Biochemist: A lone tryptophan stands out in this site on a twin-arginine translocation signal domain-containing protein from Hyphomicrobiales.

The target is: MAGSDNSRTLPSITRRNLLSTAAASISASNVPLAGSTSPPLQEGNHSDPVLPLWEKWFTTHKHCGELCRQQQRLETRLFEIVRDLTDDERDEAWNAADEALGYSRACQAEAELMNEEQSLVKALWNTPARSLVGIIAKLHSVVECEDPGDTLKITPWPELRSILTDLVQLNDRGRTI

The starting minibinder, 69 residues long, is: MDEELRKKLEKDLKEYRANLRNELYMFKIAYGLDANKLAGRKVRQKHRQGILYYRSKIKATEQQLKELE

Backbone model:
Amino acid sequence: MAGSDNSRTLPSITRRNLLSTAAASISASNVPLAGSTSPPLQEGNHSDPVLPLWEKWFTTHKHCGELCRQQQRLETRLFEIVRDLTDDERDEAWNAADEALGYSRACQAEAELMNEEQSLVKALWNTPARSLVGIIAKLHSVVECEDPGDTLKITPWPELRSILTDLVQLNDRGRTI
Amino acid sequence: MDEELRKKLEKDLKEYRANLRNELYMFKIAYGLDANKLAGRKVRQKHRQGILYYRSKIKATEQQLKELE
Repeated sequence: MAGSDNSRTLPSITRRNLLSTAAASISASNVPLAGSTSPPLQEGNHSDPVLPLWEKWFTTHKHCGELCRQQQRLETRLFEIVRDLTDDERDEAWNAADEALGYSRACQAEAELMNEEQSLVKALWNTPARSLVGIIAKLHSVVECEDPGDTLKITPWPELRSILTDLVQLNDRGRTI
Repeated sequence: MDEELRKKLEKDLKEYRANLRNELYMFKIAYGLDANKLAGRKVRQKHRQGILYYRSKIKATEQQLKELE
């Protein structure tokens, strides 16, 4: 059951989505964050321009991930089709399978959307945050874009994930009191 | 008969084939990177571009060698 009810205003909806998404992103690495029932911090009522940028970036980011997974599935099929062919036959078979499966089209779609994602995240990182939630959004995007993944426990990424977790929890504590 | 050019093209072809094998190996490793991370997608894209590049160079070099026959 969600704690506080109201996500009726745009900043509240974006903030709730960010905090849920940041928690889910951290959980994909390790342990899910428990509840979002913290007292509200002294958050100002003025809009933080980071939040709509974050939402647009994150929507694009998720779509890029889906396109990447789609092209990976097509790659696997292409490699299986050509695996046992001679070098002379391989290029022709690859080209025919590519056309039939749409692999190059999938790669192009991902590349175009990745360009958009990179432009959005650059704009996000260049926008000063005006709220704690905005700072959390910027840190979340840095981790999602640049962290090589939790299977590689390379400094500073475990430490930054820990800081992000703490920030999310403290912000949630500020909300529920 | 341009024996010096043929030897250069054969050397280039050998080098391009070695580089293609390396890009294919790195691409296979990059397949396991997290699709949700932009950094991982960039690595995969880099090596896919390398594969295409060296396949193109190999094809062009083979054509040039065929024309020297």

How are its variants judged?

Structural biologist: Each is compared with the template, the best design so far. All structures and binding effects here are computed, not measured.

Biochemist: What does R48F do, in the binder's second helix?

Structural biologist: It is predicted to bind worse. R48 rests against the target's C107, but the variant has no reliable pose, so I cannot say what the phenylalanine touches.

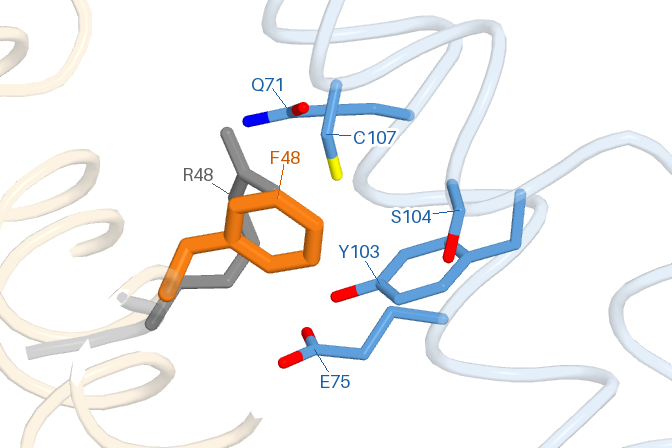
R48F near the target's E75 and C107, with the old side chain gray, the new one orange and target residues blue. Each close-up shows one of several predicted models, with close polar atoms joined by dashes; the description keeps to bonds found in a majority of the models.

Biochemist: And N22E, in the first helix?

Structural biologist: Predicted binding is unchanged. Neither side chain makes a lasting contact with the target, and N22 stays.

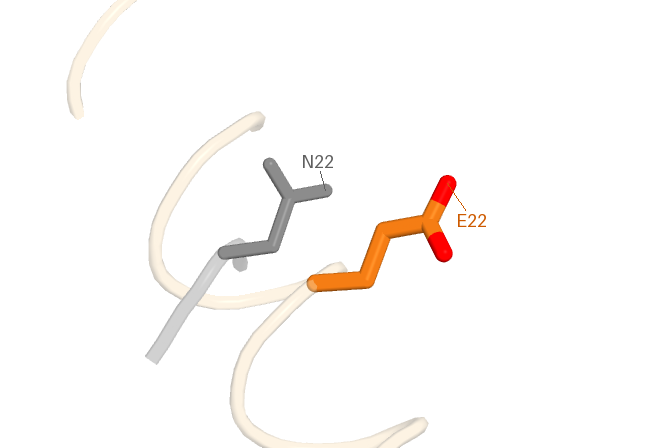
N22E, with no target residue close enough to draw.

Biochemist: What about K37L in the connecting loop, with Q45S and R48P in the second helix?

Structural biologist: The predicted effect is negative. In the template, K37 pairs with the target's E144, Q45 grazes A111 and M114, and R48 meets C107. The variant cannot be placed reliably. Proline may disrupt the helix, but no mutation is isolated.

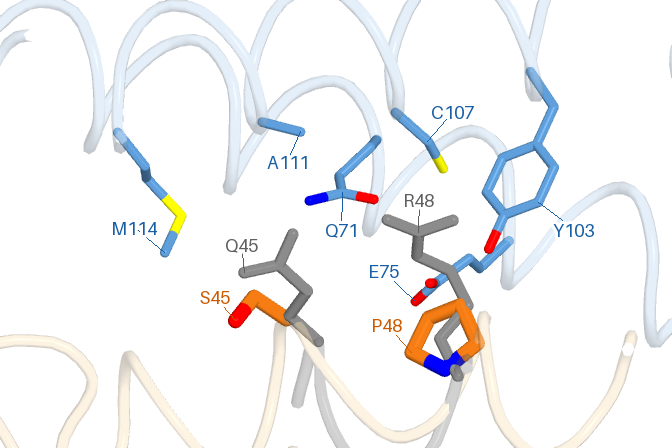
R48P and Q45S, laid onto the template's pose, near the target's C107, A111 and M114.

Biochemist: How do L33R in the loop and A39G and K59R in the second helix fare?

Structural biologist: They come out behind in the prediction. L33 skims the target's Q72, A39 hydrogen-bonds to the C145 backbone and touches E146, and K59 has no regular partner. The variant's pose is uncertain. Glycine might loosen the start of the helix, though the blame cannot be assigned.

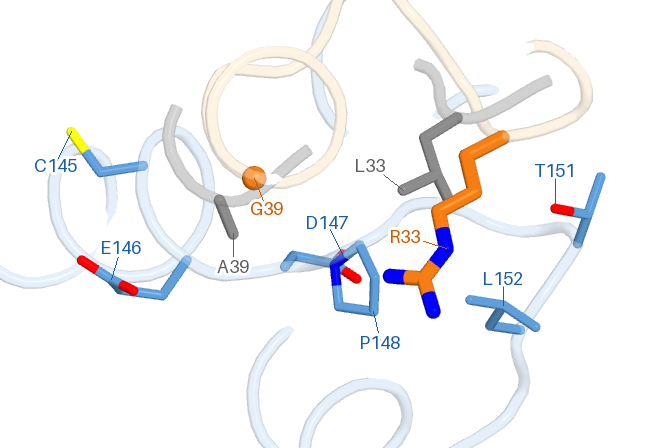
A39G and L33R beside the target's C145, E146 and T151.

Biochemist: What about L38R, where the second helix begins?

Structural biologist: It comes out level in the prediction. L38 lies against the target's M114, E117, Q118 and C145. Arginine adds a salt bridge to E117 and hydrogen bonds to Q118 and the M114 backbone, but the cost of shedding water may offset them. L38 stays.

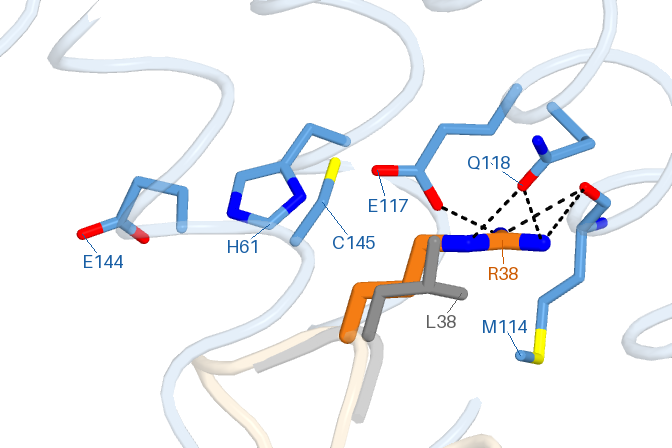
L38R among the target's M114, E117, Q118 and C145.

Biochemist: And the charge reversal E62K, far along that helix?

Structural biologist: It is predicted to bind far better and becomes the template. E62 has no stable partner, whereas lysine forms salt bridges with the target's D88, D91 and E92. The binder's R17 also reaches D87 and D91, although a few contacts elsewhere lapse. Repulsion from this acidic patch probably turns into attraction.

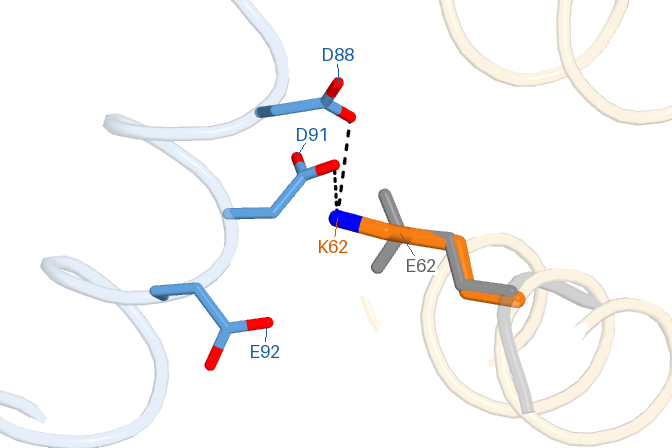
E62K by the target's D88, D91 and E92, with the old binder laid onto the new pose.

Biochemist: What about the opposite reversal, K42D, earlier in the helix?

Structural biologist: Predicted binding is greatly reduced. Lysine lies along the target's M114 and Q118, which the short aspartate hardly reaches, and the binder's R55 loses its salt bridge to D91. Negative charge may also be unwelcome near the target's E117.

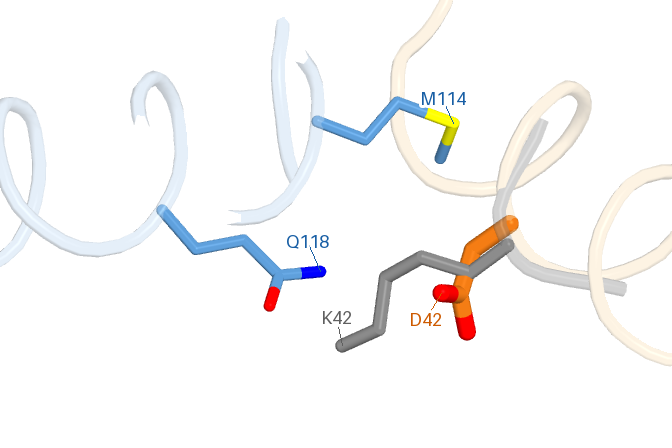
K42D opposite the target's M114 and Q118.

Biochemist: What does N36K do in the loop?

Structural biologist: That variant is a poorer predicted binder. The backbone hydrogen bond to the target's H61 survives, but the bond to R69 goes. Asparagine can accept a hydrogen bond from arginine, whereas lysine cannot and probably repels it.

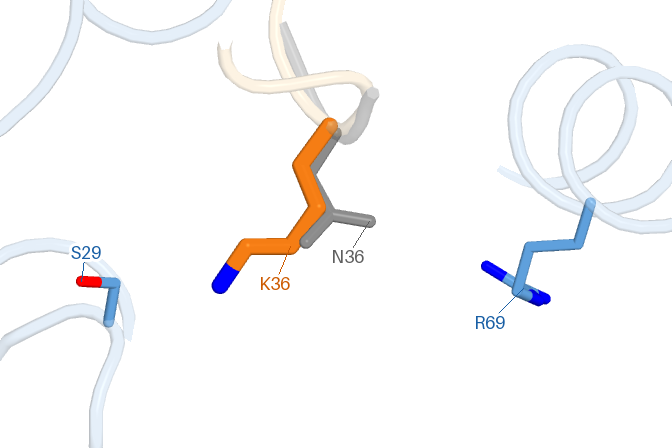
N36K near the target's S29 and R69.

Biochemist: How does L38R do with K62 in place?

Structural biologist: The predicted effect is neutral. Arginine again bonds to the target's E117, Q118 and M114 backbone, with no apparent advantage over leucine's packing.

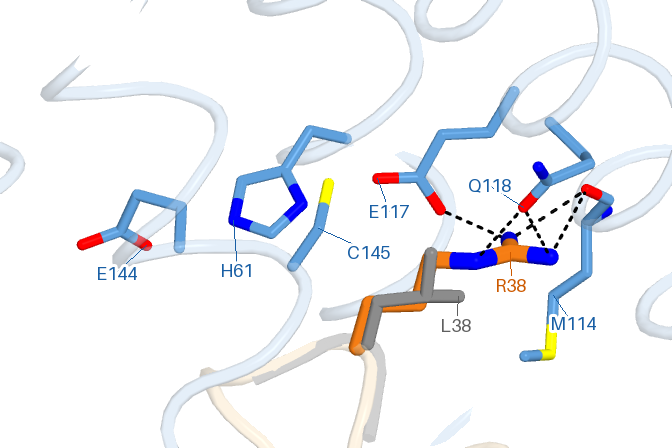
L38R beside the target's M114, E117 and Q118.

Biochemist: And R48H?

Structural biologist: It comes out far behind in the prediction. In this template, R48 lies against the target's Q71 and forms salt bridges with E75 and E110. Histidine settles on Y103 and C107 instead, and the binder's L52 loses both of those contacts. The position seems to need arginine's reach and charge, which phenylalanine and proline also lack.

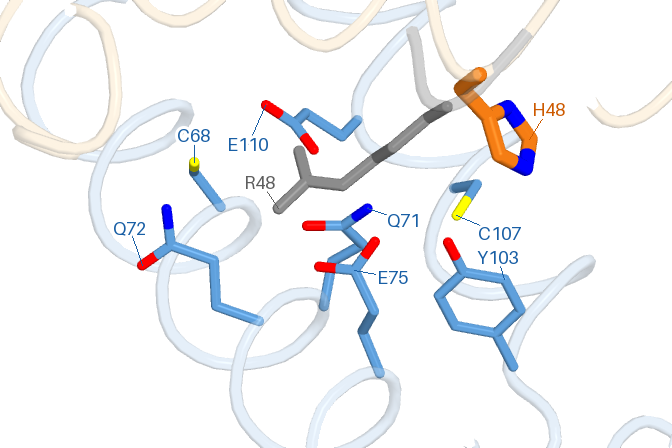
R48H amid the target's E75, Y103, C107 and E110.

Biochemist: What about F27L, in the first helix?

Structural biologist: Predicted binding is improved, and L27 joins the template. Phenylalanine touches the target's E75 and F79, and leucine only E75. However, the binder's L24 gains contact with W94, K28 with F79 and Y31 with E75, while I51 leaves W94 and K37 leaves D147. The smaller side chain may let its neighbours settle closer.

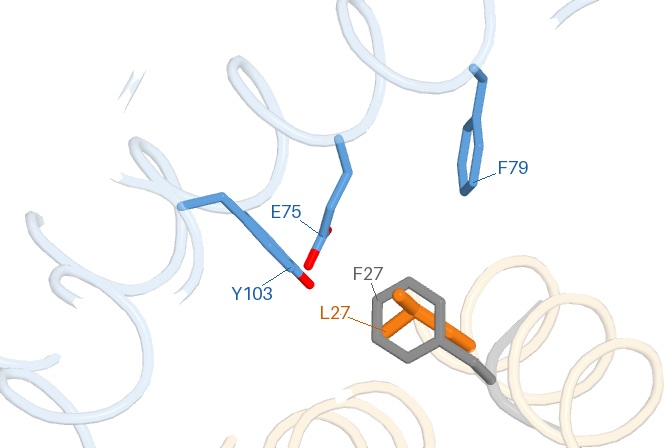
F27L next to the target's E75, F79 and Y103.

Biochemist: And Q45K, in the second helix?

Structural biologist: It is predicted to bind about as well as the template. Lysine keeps glutamine's packing against the target's A111 and M114 and adds a hydrogen bond to N115, without evident benefit. The template stands.

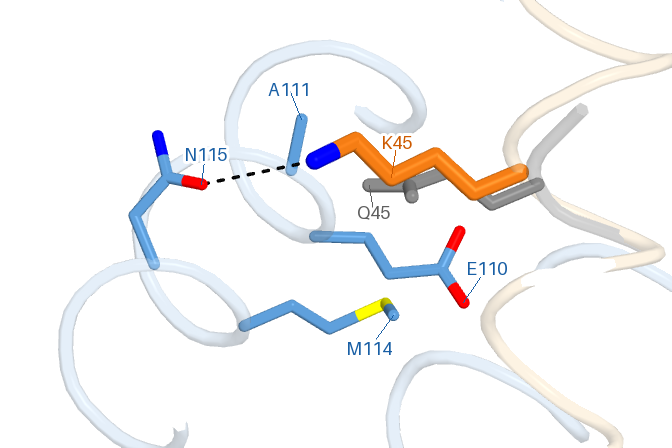
Q45K near the target's A111, M114 and N115.

Biochemist: What does L24I do in the first helix?

Structural biologist: Predicted binding holds steady. Both isomers touch the target's F79 and W94, so those rings seem to accept either branching pattern. L24 stays.

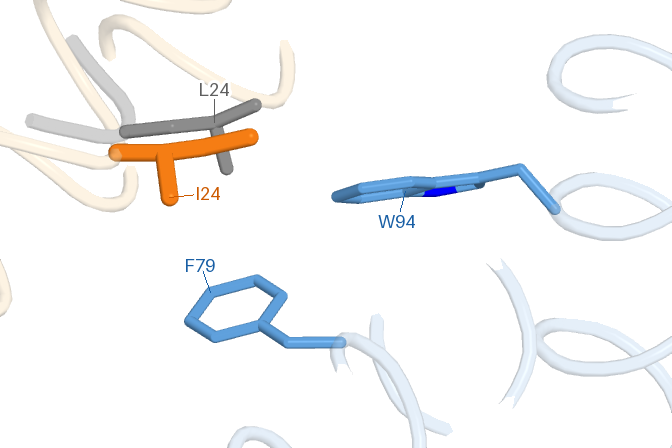
L24I against the target's F79 and W94.

Biochemist: And L38R on the template carrying L27?

Structural biologist: The prediction is again a draw. Arginine trades packing against the target's E117 for a salt bridge, and both residues make the same backbone hydrogen bond to E144. Extra polar bonds need not improve a design.

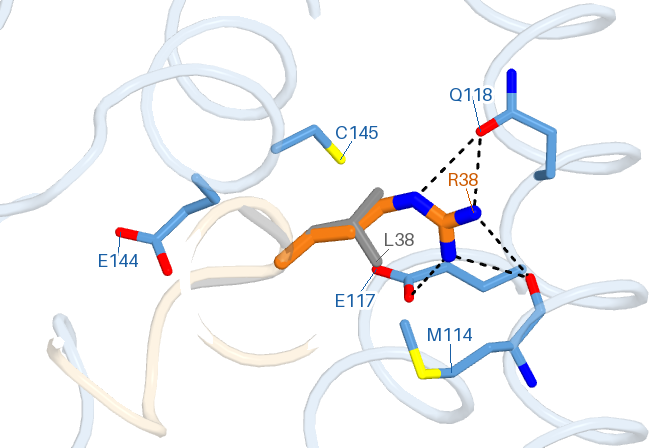
L38R by the target's E117, Q118 and E144.

Biochemist: What about Q45I?

Structural biologist: Predicted binding is essentially unchanged. Isoleucine covers the target's A111 and M114 as glutamine does and adds E110, while the binder's L38 replaces R41 against M114. The position appears tolerant, and the mutation is not kept.

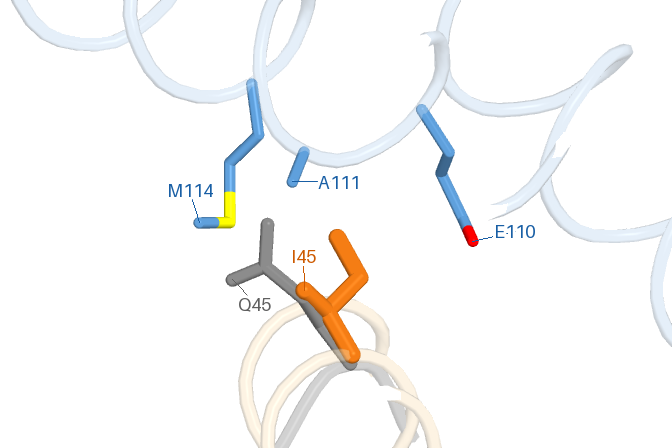
Q45I facing the target's E110, A111 and M114.

Biochemist: How do K37Q, A39R and K62R fare together?

Structural biologist: They tie with the template in the prediction and are left out. Q37 gives up the salt bridge to the target's E144, while R39 gains one to E146 and keeps the backbone bond to C145. R62 holds D88 and D91 and adds E92. Gains and losses may cancel, or each may be small.

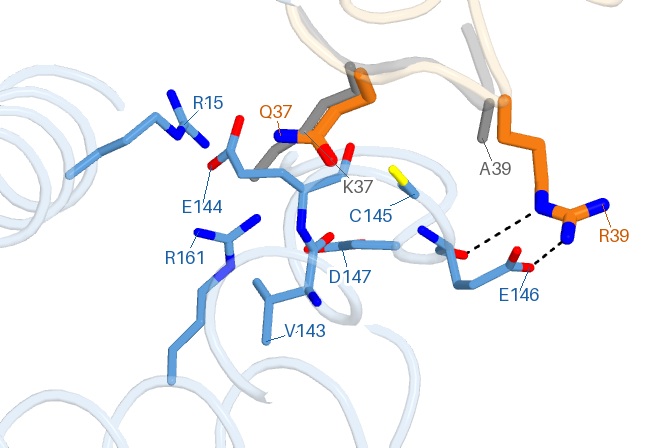
K37Q and A39R along the target's E144, C145, E146 and D147.

Biochemist: What about L20F and R21L in the first helix, together with Q45K?

Structural biologist: The predicted effect is positive, and all three enter the template. Neither L20 nor R21 has a consistent partner, but F20 meets the target's W94 and L21 lies against R90. K45 again bonds to N115, and the binder's I51 returns to W94. Since Q45K alone is neutral, the new first-helix packing probably matters, though the contributions cannot be separated.

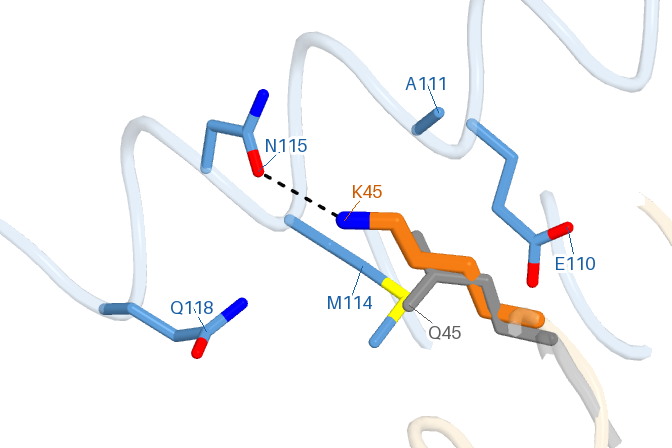
Q45K among the target's A111, M114, N115 and Q118.

Biochemist: And Y31W in the first helix, K37L in the loop and Q49S in the second helix?

Structural biologist: Predicted binding stays about the same, so the template stands. W31 keeps tyrosine's contacts with the target's Q72, E75 and F79 and adds T76. L37 touches E144 and D147 but loses the salt bridge, and S49 gives up glutamine's faint contacts around Q108. The added packing may only compensate for lost polar bonds.

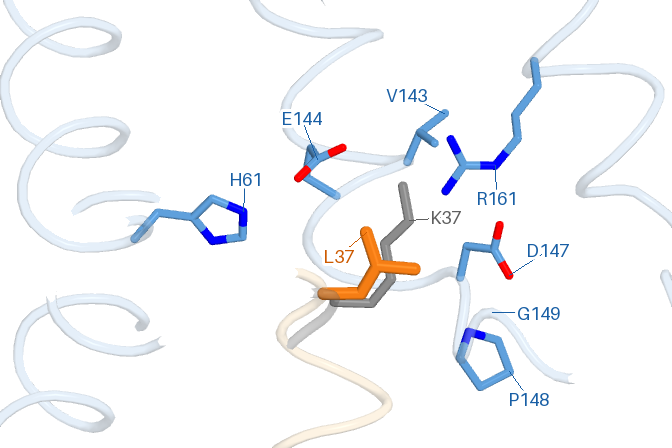
K37L near the target's E144 and D147.

Biochemist: Which design is best overall?

Structural biologist: The one carrying L20F, R21L, F27L, Q45K and E62K. It is predicted to bind far better than the start, with a confidently modelled interface.

Its sequence is: MDEELRKKLEKDLKEYRANFLNELYMLKIAYGLDANKLAGRKVRKKHRQGILYYRSKIKATKQQLKELE

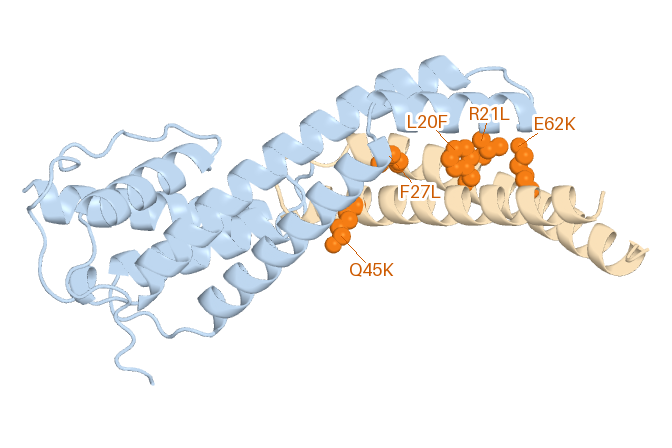
The final complex, with the target pale blue, the binder pale orange and side chains that differ from the start as orange spheres.

Biochemist: So what does this target want from a binder?

Structural biologist: The predictions favor long, positive side chains facing its acidic patches: lysine or probably arginine at binder position 62 for the target's D88 and D91, and arginine at 48 for E75 and E110. They also favor lysine at 42 along Q118, and asparagine at 36 for R69.

Around the target's W94 and F79, the favored design offers hydrophobic packing from F20, L24 and I51, with leucine preferred to phenylalanine at 27. Binder positions 38 and 39 hold the target's E144 and C145 through backbone bonds, while the side chains at 22, 38 and 45 allow some variety.

The predictions argue against aspartate at 42, glutamate at 62, lysine at 36, and histidine, phenylalanine or probably proline at 48.